The surface covered by the binder was a helical face of a cation-binding protein from the TACK group of archaea, where leucine and alanine side chains lay among lysines, arginines and acidic residues. The binder was a 77-residue minibinder with two helices. All structures were computed, and changes in binding were judged by prediction rather than by experiment.

Target sequence: MVLPVDLLVIEHKLILQAVEQIQREIEQIQTNGKVNPDFIVRAVDFFRSYADRFHHGKEEGILFKELSQKQMNASDKKVMLDLTLEHASARRTVTELEKANENYVSGQKQTLNNILHLLADIVKLYRTHIEKEDNHFFYPCMKYFSAQETKEMQTKFLNFNQNFTDETYKKVVENLKA

Starting binder: SRKRLIKRINKQIDKLRKMRKKVLRLADEEMELEEDADDDDDDARARAAALAAAVDAMIQALFPQMQSLQQLLDRLQ

Each variant carried swaps in the binder and was compared with the incumbent, the best design up to that point.

The first variant was p.Arg17Leu + p.Arg45Gln. Arg17, in helix 1, lay against the target's Leu85 and hydrogen-bonded to Ser89, close to the like-charged Arg92; Arg45, in helix 2, had no steady contact. The variant underperformed in silico and could not be placed reliably on the target. Leucine cannot make that hydrogen bond, which may have mattered.

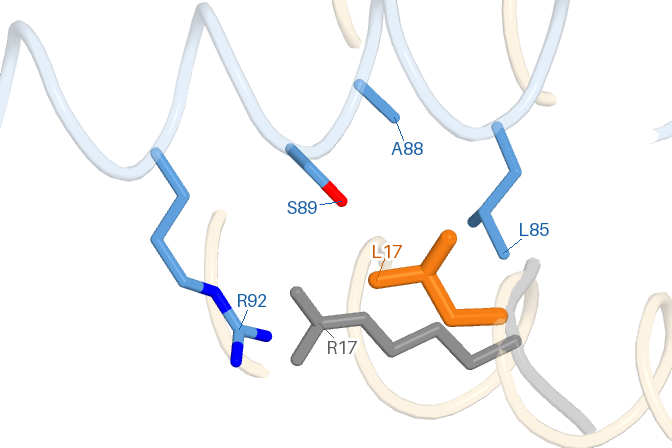
The p.Arg17Leu swap overlaid on the incumbent's pose, with the old side chain gray, the new one orange and target residues, including Leu85, Ser89 and Arg92, blue. Dashes in these pictures mark polar contacts in a single prediction; the text follows the consensus of the predictions, so the two can differ.

In p.Leu16Tyr + p.Leu73Glu, the original Leu16 only grazed the target's Ala88, while Leu73 rested on its Arg91. This was a poorer predicted binder, with an uncertain placement. Glutamate might have paired with Arg91, but leucine possibly suited the arginine's hydrocarbon stem better.

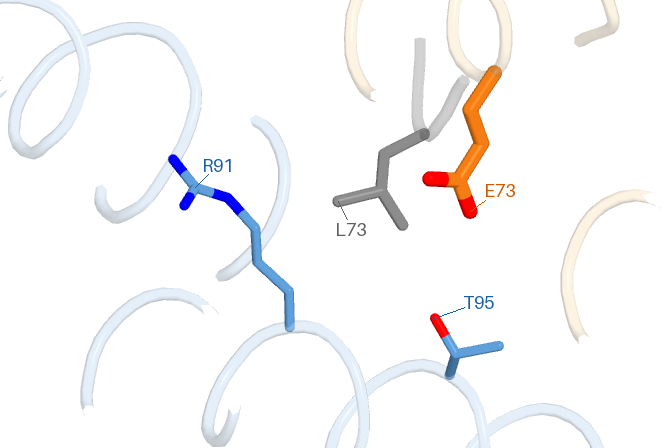
The p.Leu73Glu swap on the incumbent's pose, near target Arg91 and Thr95.

Next came p.Leu24Pro + p.Met66Gly. Leu24 touched the target's Lys78, and Met66 lay against Glu60, Thr84 and Ala88. The pair ranked worse, and no dependable complex emerged. Proline and glycine both destabilize helices, so the fold may have suffered along with the packing.

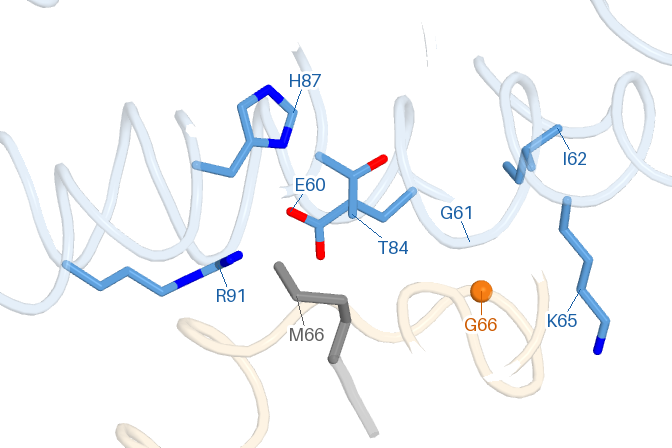
The p.Met66Gly swap on the incumbent's pose, with target Glu60, Thr84 and His87.

The variant p.Phe63Tyr + p.Asp74Glu altered helix 2, where Phe63 sat against the target's Phe64, Lys65 and Ser68, and Asp74 formed a salt bridge with Arg53. The model found it less likely to bind and left its position unresolved. Either an added hydroxyl or a longer acid could have disturbed a close fit.

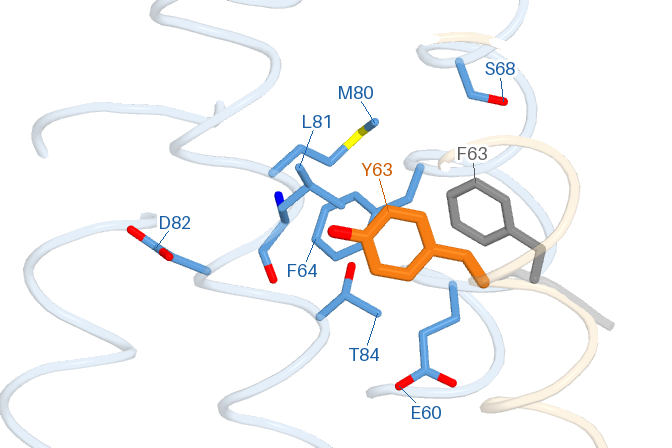
The p.Phe63Tyr swap on the incumbent's pose, among target Phe64, Ser68, Met80 and Leu81.

With p.Ile6Thr + p.Gln77Glu, both ends of the binder changed. Ile6 contacted the target's Thr95, and the terminal Gln77 hydrogen-bonded to Arg53. The combination was computed to be unfavorable, with no trustworthy binding mode. Threonine offers less nonpolar surface, and any attraction between glutamate and Arg53 apparently did not compensate.

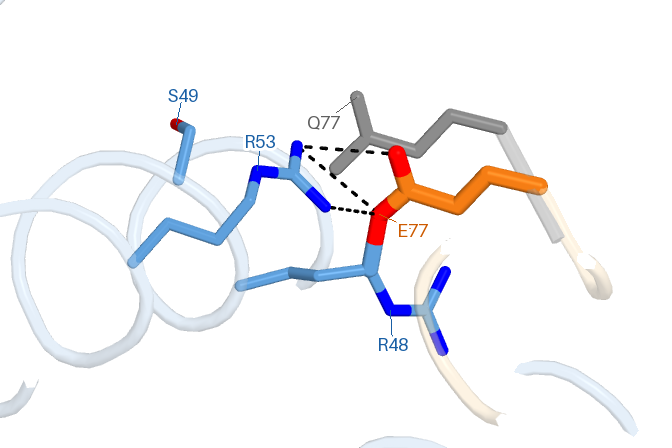
The p.Gln77Glu swap near target Arg48, Ser49 and Arg53.

The swaps p.Phe63Arg + p.Gln77His replaced the ring beside the target's Phe64 and the amide bonded to its Arg53. The variant ranked worse and lacked a clear placement. Arginine probably fitted poorly at a largely nonpolar spot next to the positive Lys65.

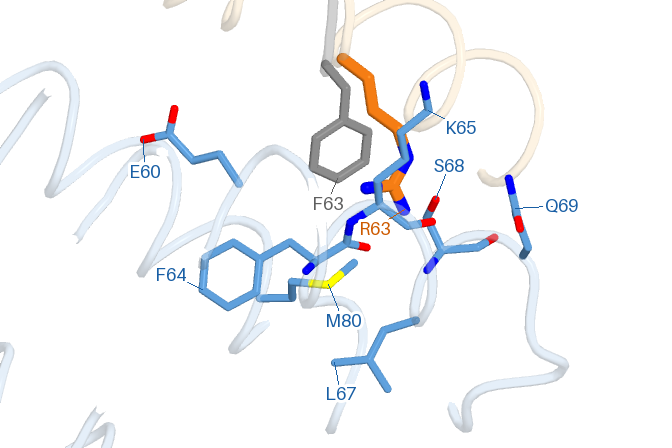
The p.Phe63Arg swap on the incumbent's pose, beside target Phe64, Lys65 and Ser68.

In p.Arg17Lys + p.Asp74Arg, the old residues were those bonded to the target's Ser89 and Arg53, respectively. A poorer predicted binder resulted, its docking uncertain. Lysine kept the charge at position 17, but arginine at 74 would plausibly repel Arg53.

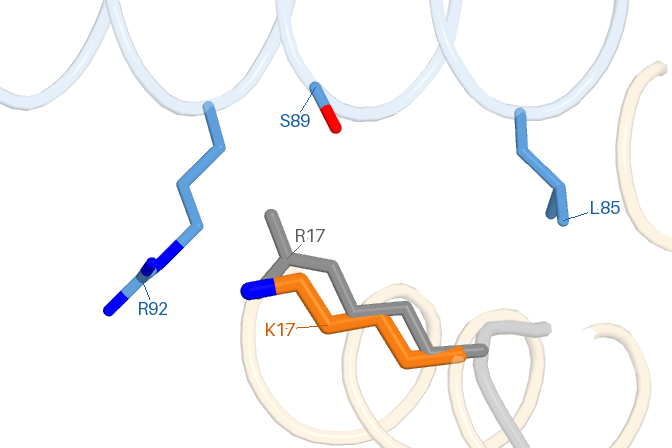
The p.Arg17Lys swap with target Leu85, Ser89 and Arg92.

The variant p.Asp14Gly + p.Arg17Leu changed neighbors on helix 1: Asp14, salt-bridged to the target's Arg92, and Arg17, which lay over Leu85. It underperformed in silico, without a settled pose. Losing both the salt bridge and the bond to Ser89 may have loosened this region.

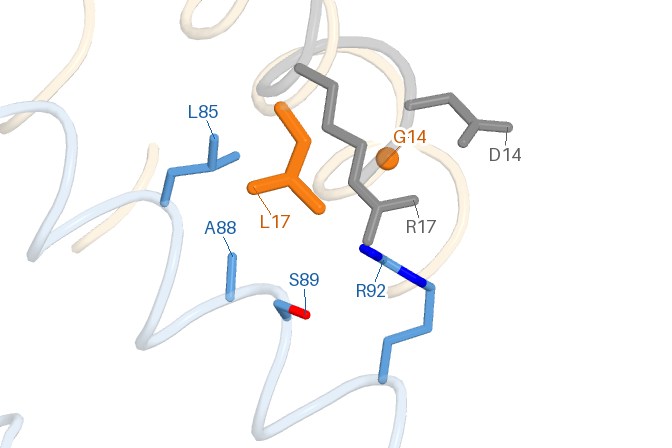
The p.Asp14Gly + p.Arg17Leu swaps beside target Leu85, Ser89 and Arg92.

Then p.Arg17Ile + p.Gln77Leu put hydrocarbon side chains in place of the hydrogen-bond partners of the target's Ser89 and Arg53. By the model, binding became less likely and the arrangement doubtful, perhaps because neither new side chain could form such bonds.

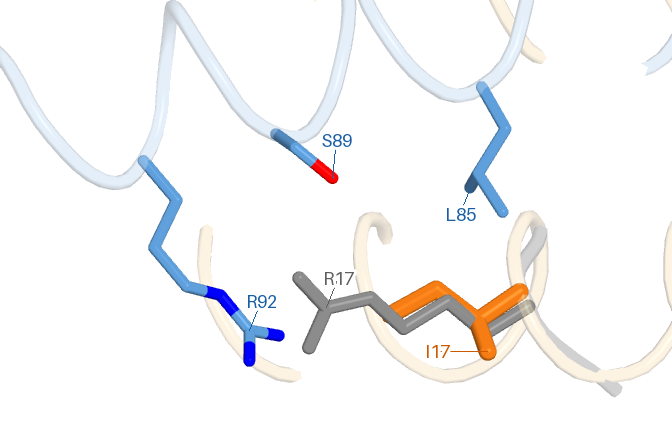
The p.Arg17Ile swap on the incumbent's pose, facing target Leu85, Ser89 and Arg92.

In p.Leu16Ile + p.Arg17Gln, the old leucine brushed the target's Ala88 and the arginine spanned Leu85 and Ser89. This ranked worse and gave no reliable placement. Leucine, isoleucine, lysine and glutamine had all now failed to improve on Arg17, hinting that its reach and guanidinium group mattered, although each came with another swap.

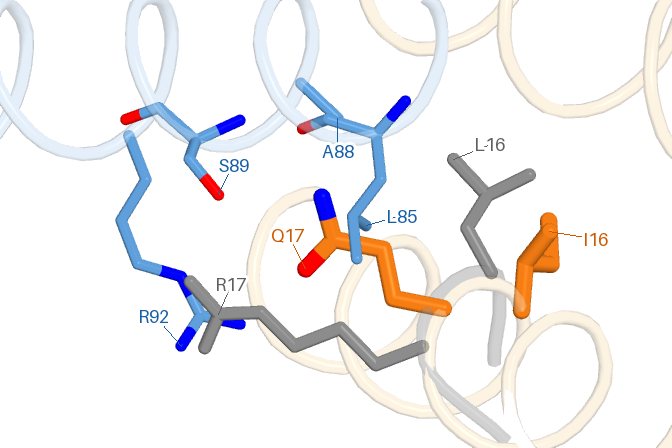
The p.Leu16Ile + p.Arg17Gln swaps on the incumbent's pose, near target Leu85, Ala88 and Ser89.

The pair p.Arg2Asn + p.Asp56Tyr involved charged residues. Arg2 bridged to the target's Glu98 and Glu102, though near Arg48, and Asp56 bridged to Lys77. The change was computed to be unfavorable, and the binder's position was uncertain. Lost charge pairing was a plausible cause.

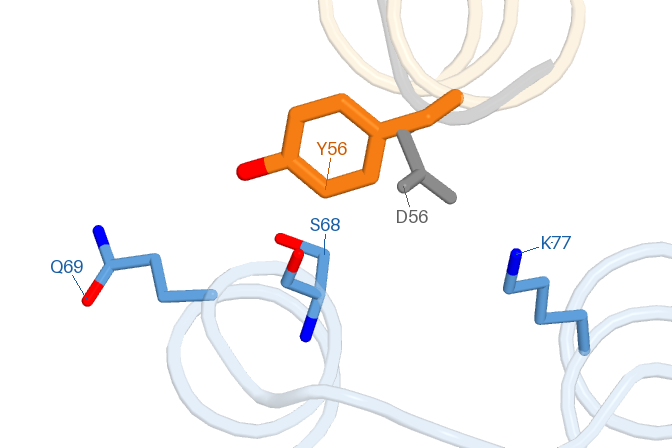
The p.Asp56Tyr swap on the incumbent's pose, with target Ser68, Gln69 and Lys77.

The variant p.Arg20Leu + p.Leu24Ser changed successive turns of helix 1. Arg20 formed a salt bridge with the target's Asp82 and touched Leu85, while Leu24 leaned on Lys78. It outperformed the starting design in silico by a wide margin and became the incumbent.

Leu20 kept the Leu85 contact, and Ser24 hydrogen-bonded to Lys78 and Asp82. The binder also shifted: its Lys21, Asp28 and Glu30 gained packing against the target's Leu85, Lys78 and Ala74, respectively, while Arg2 lost its salt bridges and Ile6 left Thr95. The swaps may together have matched the surface better, with leucine facing leucine and a small hydroxyl facing charged residues.

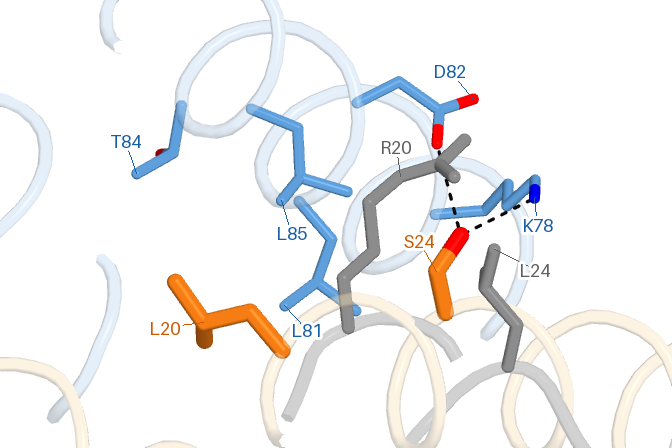
The p.Arg20Leu + p.Leu24Ser swaps against target Lys78, Asp82 and Leu85.

On this new background came p.Ser24Asn + p.Glu30Lys. Ser24 bonded to the target's Lys78 and Asp82; Glu30 touched Ala74 and formed a salt bridge with Lys77. The variant ranked far worse, and its placement became unreliable. The charge reversal probably opposed Lys77, and asparagine may have been too bulky for serine's place.

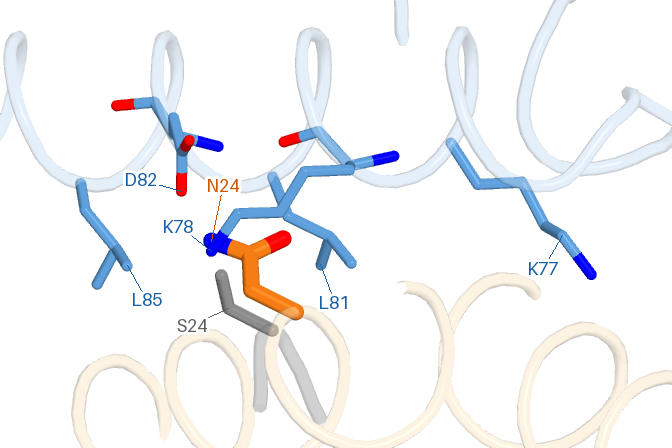
The p.Ser24Asn swap on the incumbent's pose, near target Lys78, Leu81 and Asp82.

In p.Lys21Leu + p.Phe63Val, the old lysine lay on the target's Leu85, and the phenylalanine nestled among Phe64, Ser68, Met80 and Leu81. This was a poorer predicted binder. Leu21 still met Leu85, but Val63 made no lasting contact, and the binder's Gln67 newly touched Glu60. Valine was probably too short to replace the ring. Together with the tyrosine and arginine variants, this suggested a site suited to a large, wholly nonpolar side chain.

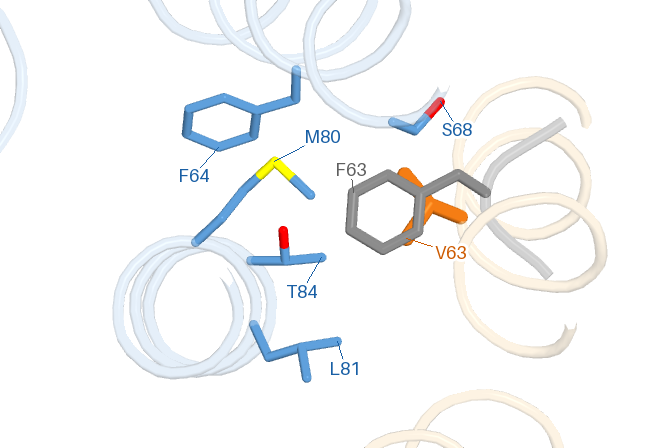
The p.Phe63Val swap among target Phe64, Ser68, Met80 and Leu81.

The variant p.Ala27Val + p.Gln67Glu changed one residue in each helix: Ala27 touched the target's Lys78, and Gln67 its Gly61. It was a better predicted binder and replaced the incumbent. Val27 reached Ala74 and Lys77 as well as Lys78, while Glu67 lay against both Gly61 and Lys65. Elsewhere, Arg17 moved onto the target's Ala88, near Arg91, and Leu20 met Thr84; Val23 left Leu81, and Ser24 lost its bond to Asp82. Fuller packing by valine and an acid near Lys65 could each have helped.

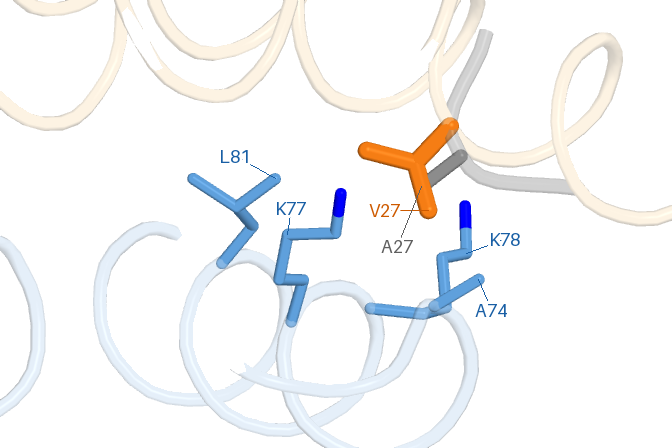
The p.Ala27Val swap with target Ala74, Lys77, Lys78 and Leu81.

The best design overall was therefore p.Arg20Leu + p.Leu24Ser + p.Ala27Val + p.Gln67Glu. It ranked far better than the start and had a confidently predicted interface.

Final binder: SRKRLIKRINKQIDKLRKMLKKVSRLVDEEMELEEDADDDDDDARARAAALAAAVDAMIQALFPQMESLQQLLDRLQ

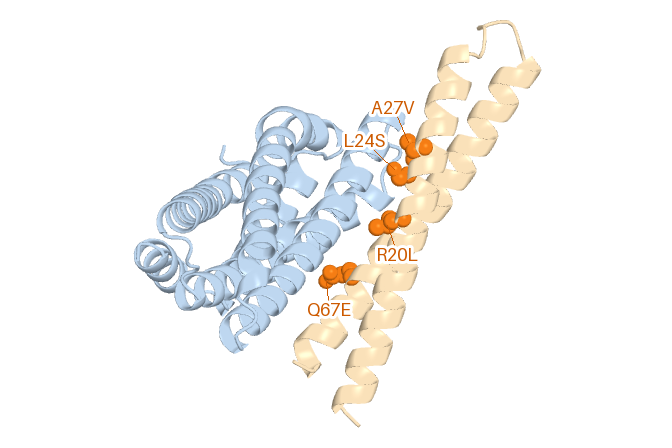
The final complex, with the target pale blue, the binder pale orange and side chains that differ from the start as orange spheres.

Since the swaps always came in pairs, individual preferences remained inferences. The predictions favored nonpolar binder residues at the core: Phe63 against the target's Phe64, Met80 and Leu81, Ile59 against Leu81, Leu20 against Thr84, and Val27 against Ala74 and the Lys77 and Lys78 side chains. They also favored a small polar residue at binder position 24, bonded to Lys78, and acids facing the target's lysines: Asp28 with Lys78, Glu30 and Asp56 with Lys77, and Glu67 near Lys65. Changes to avoid, by the same predictions, included replacing Arg17, shrinking Phe63 or making it polar, putting positive charge opposite Lys77, and introducing proline or glycine into the contacting helices.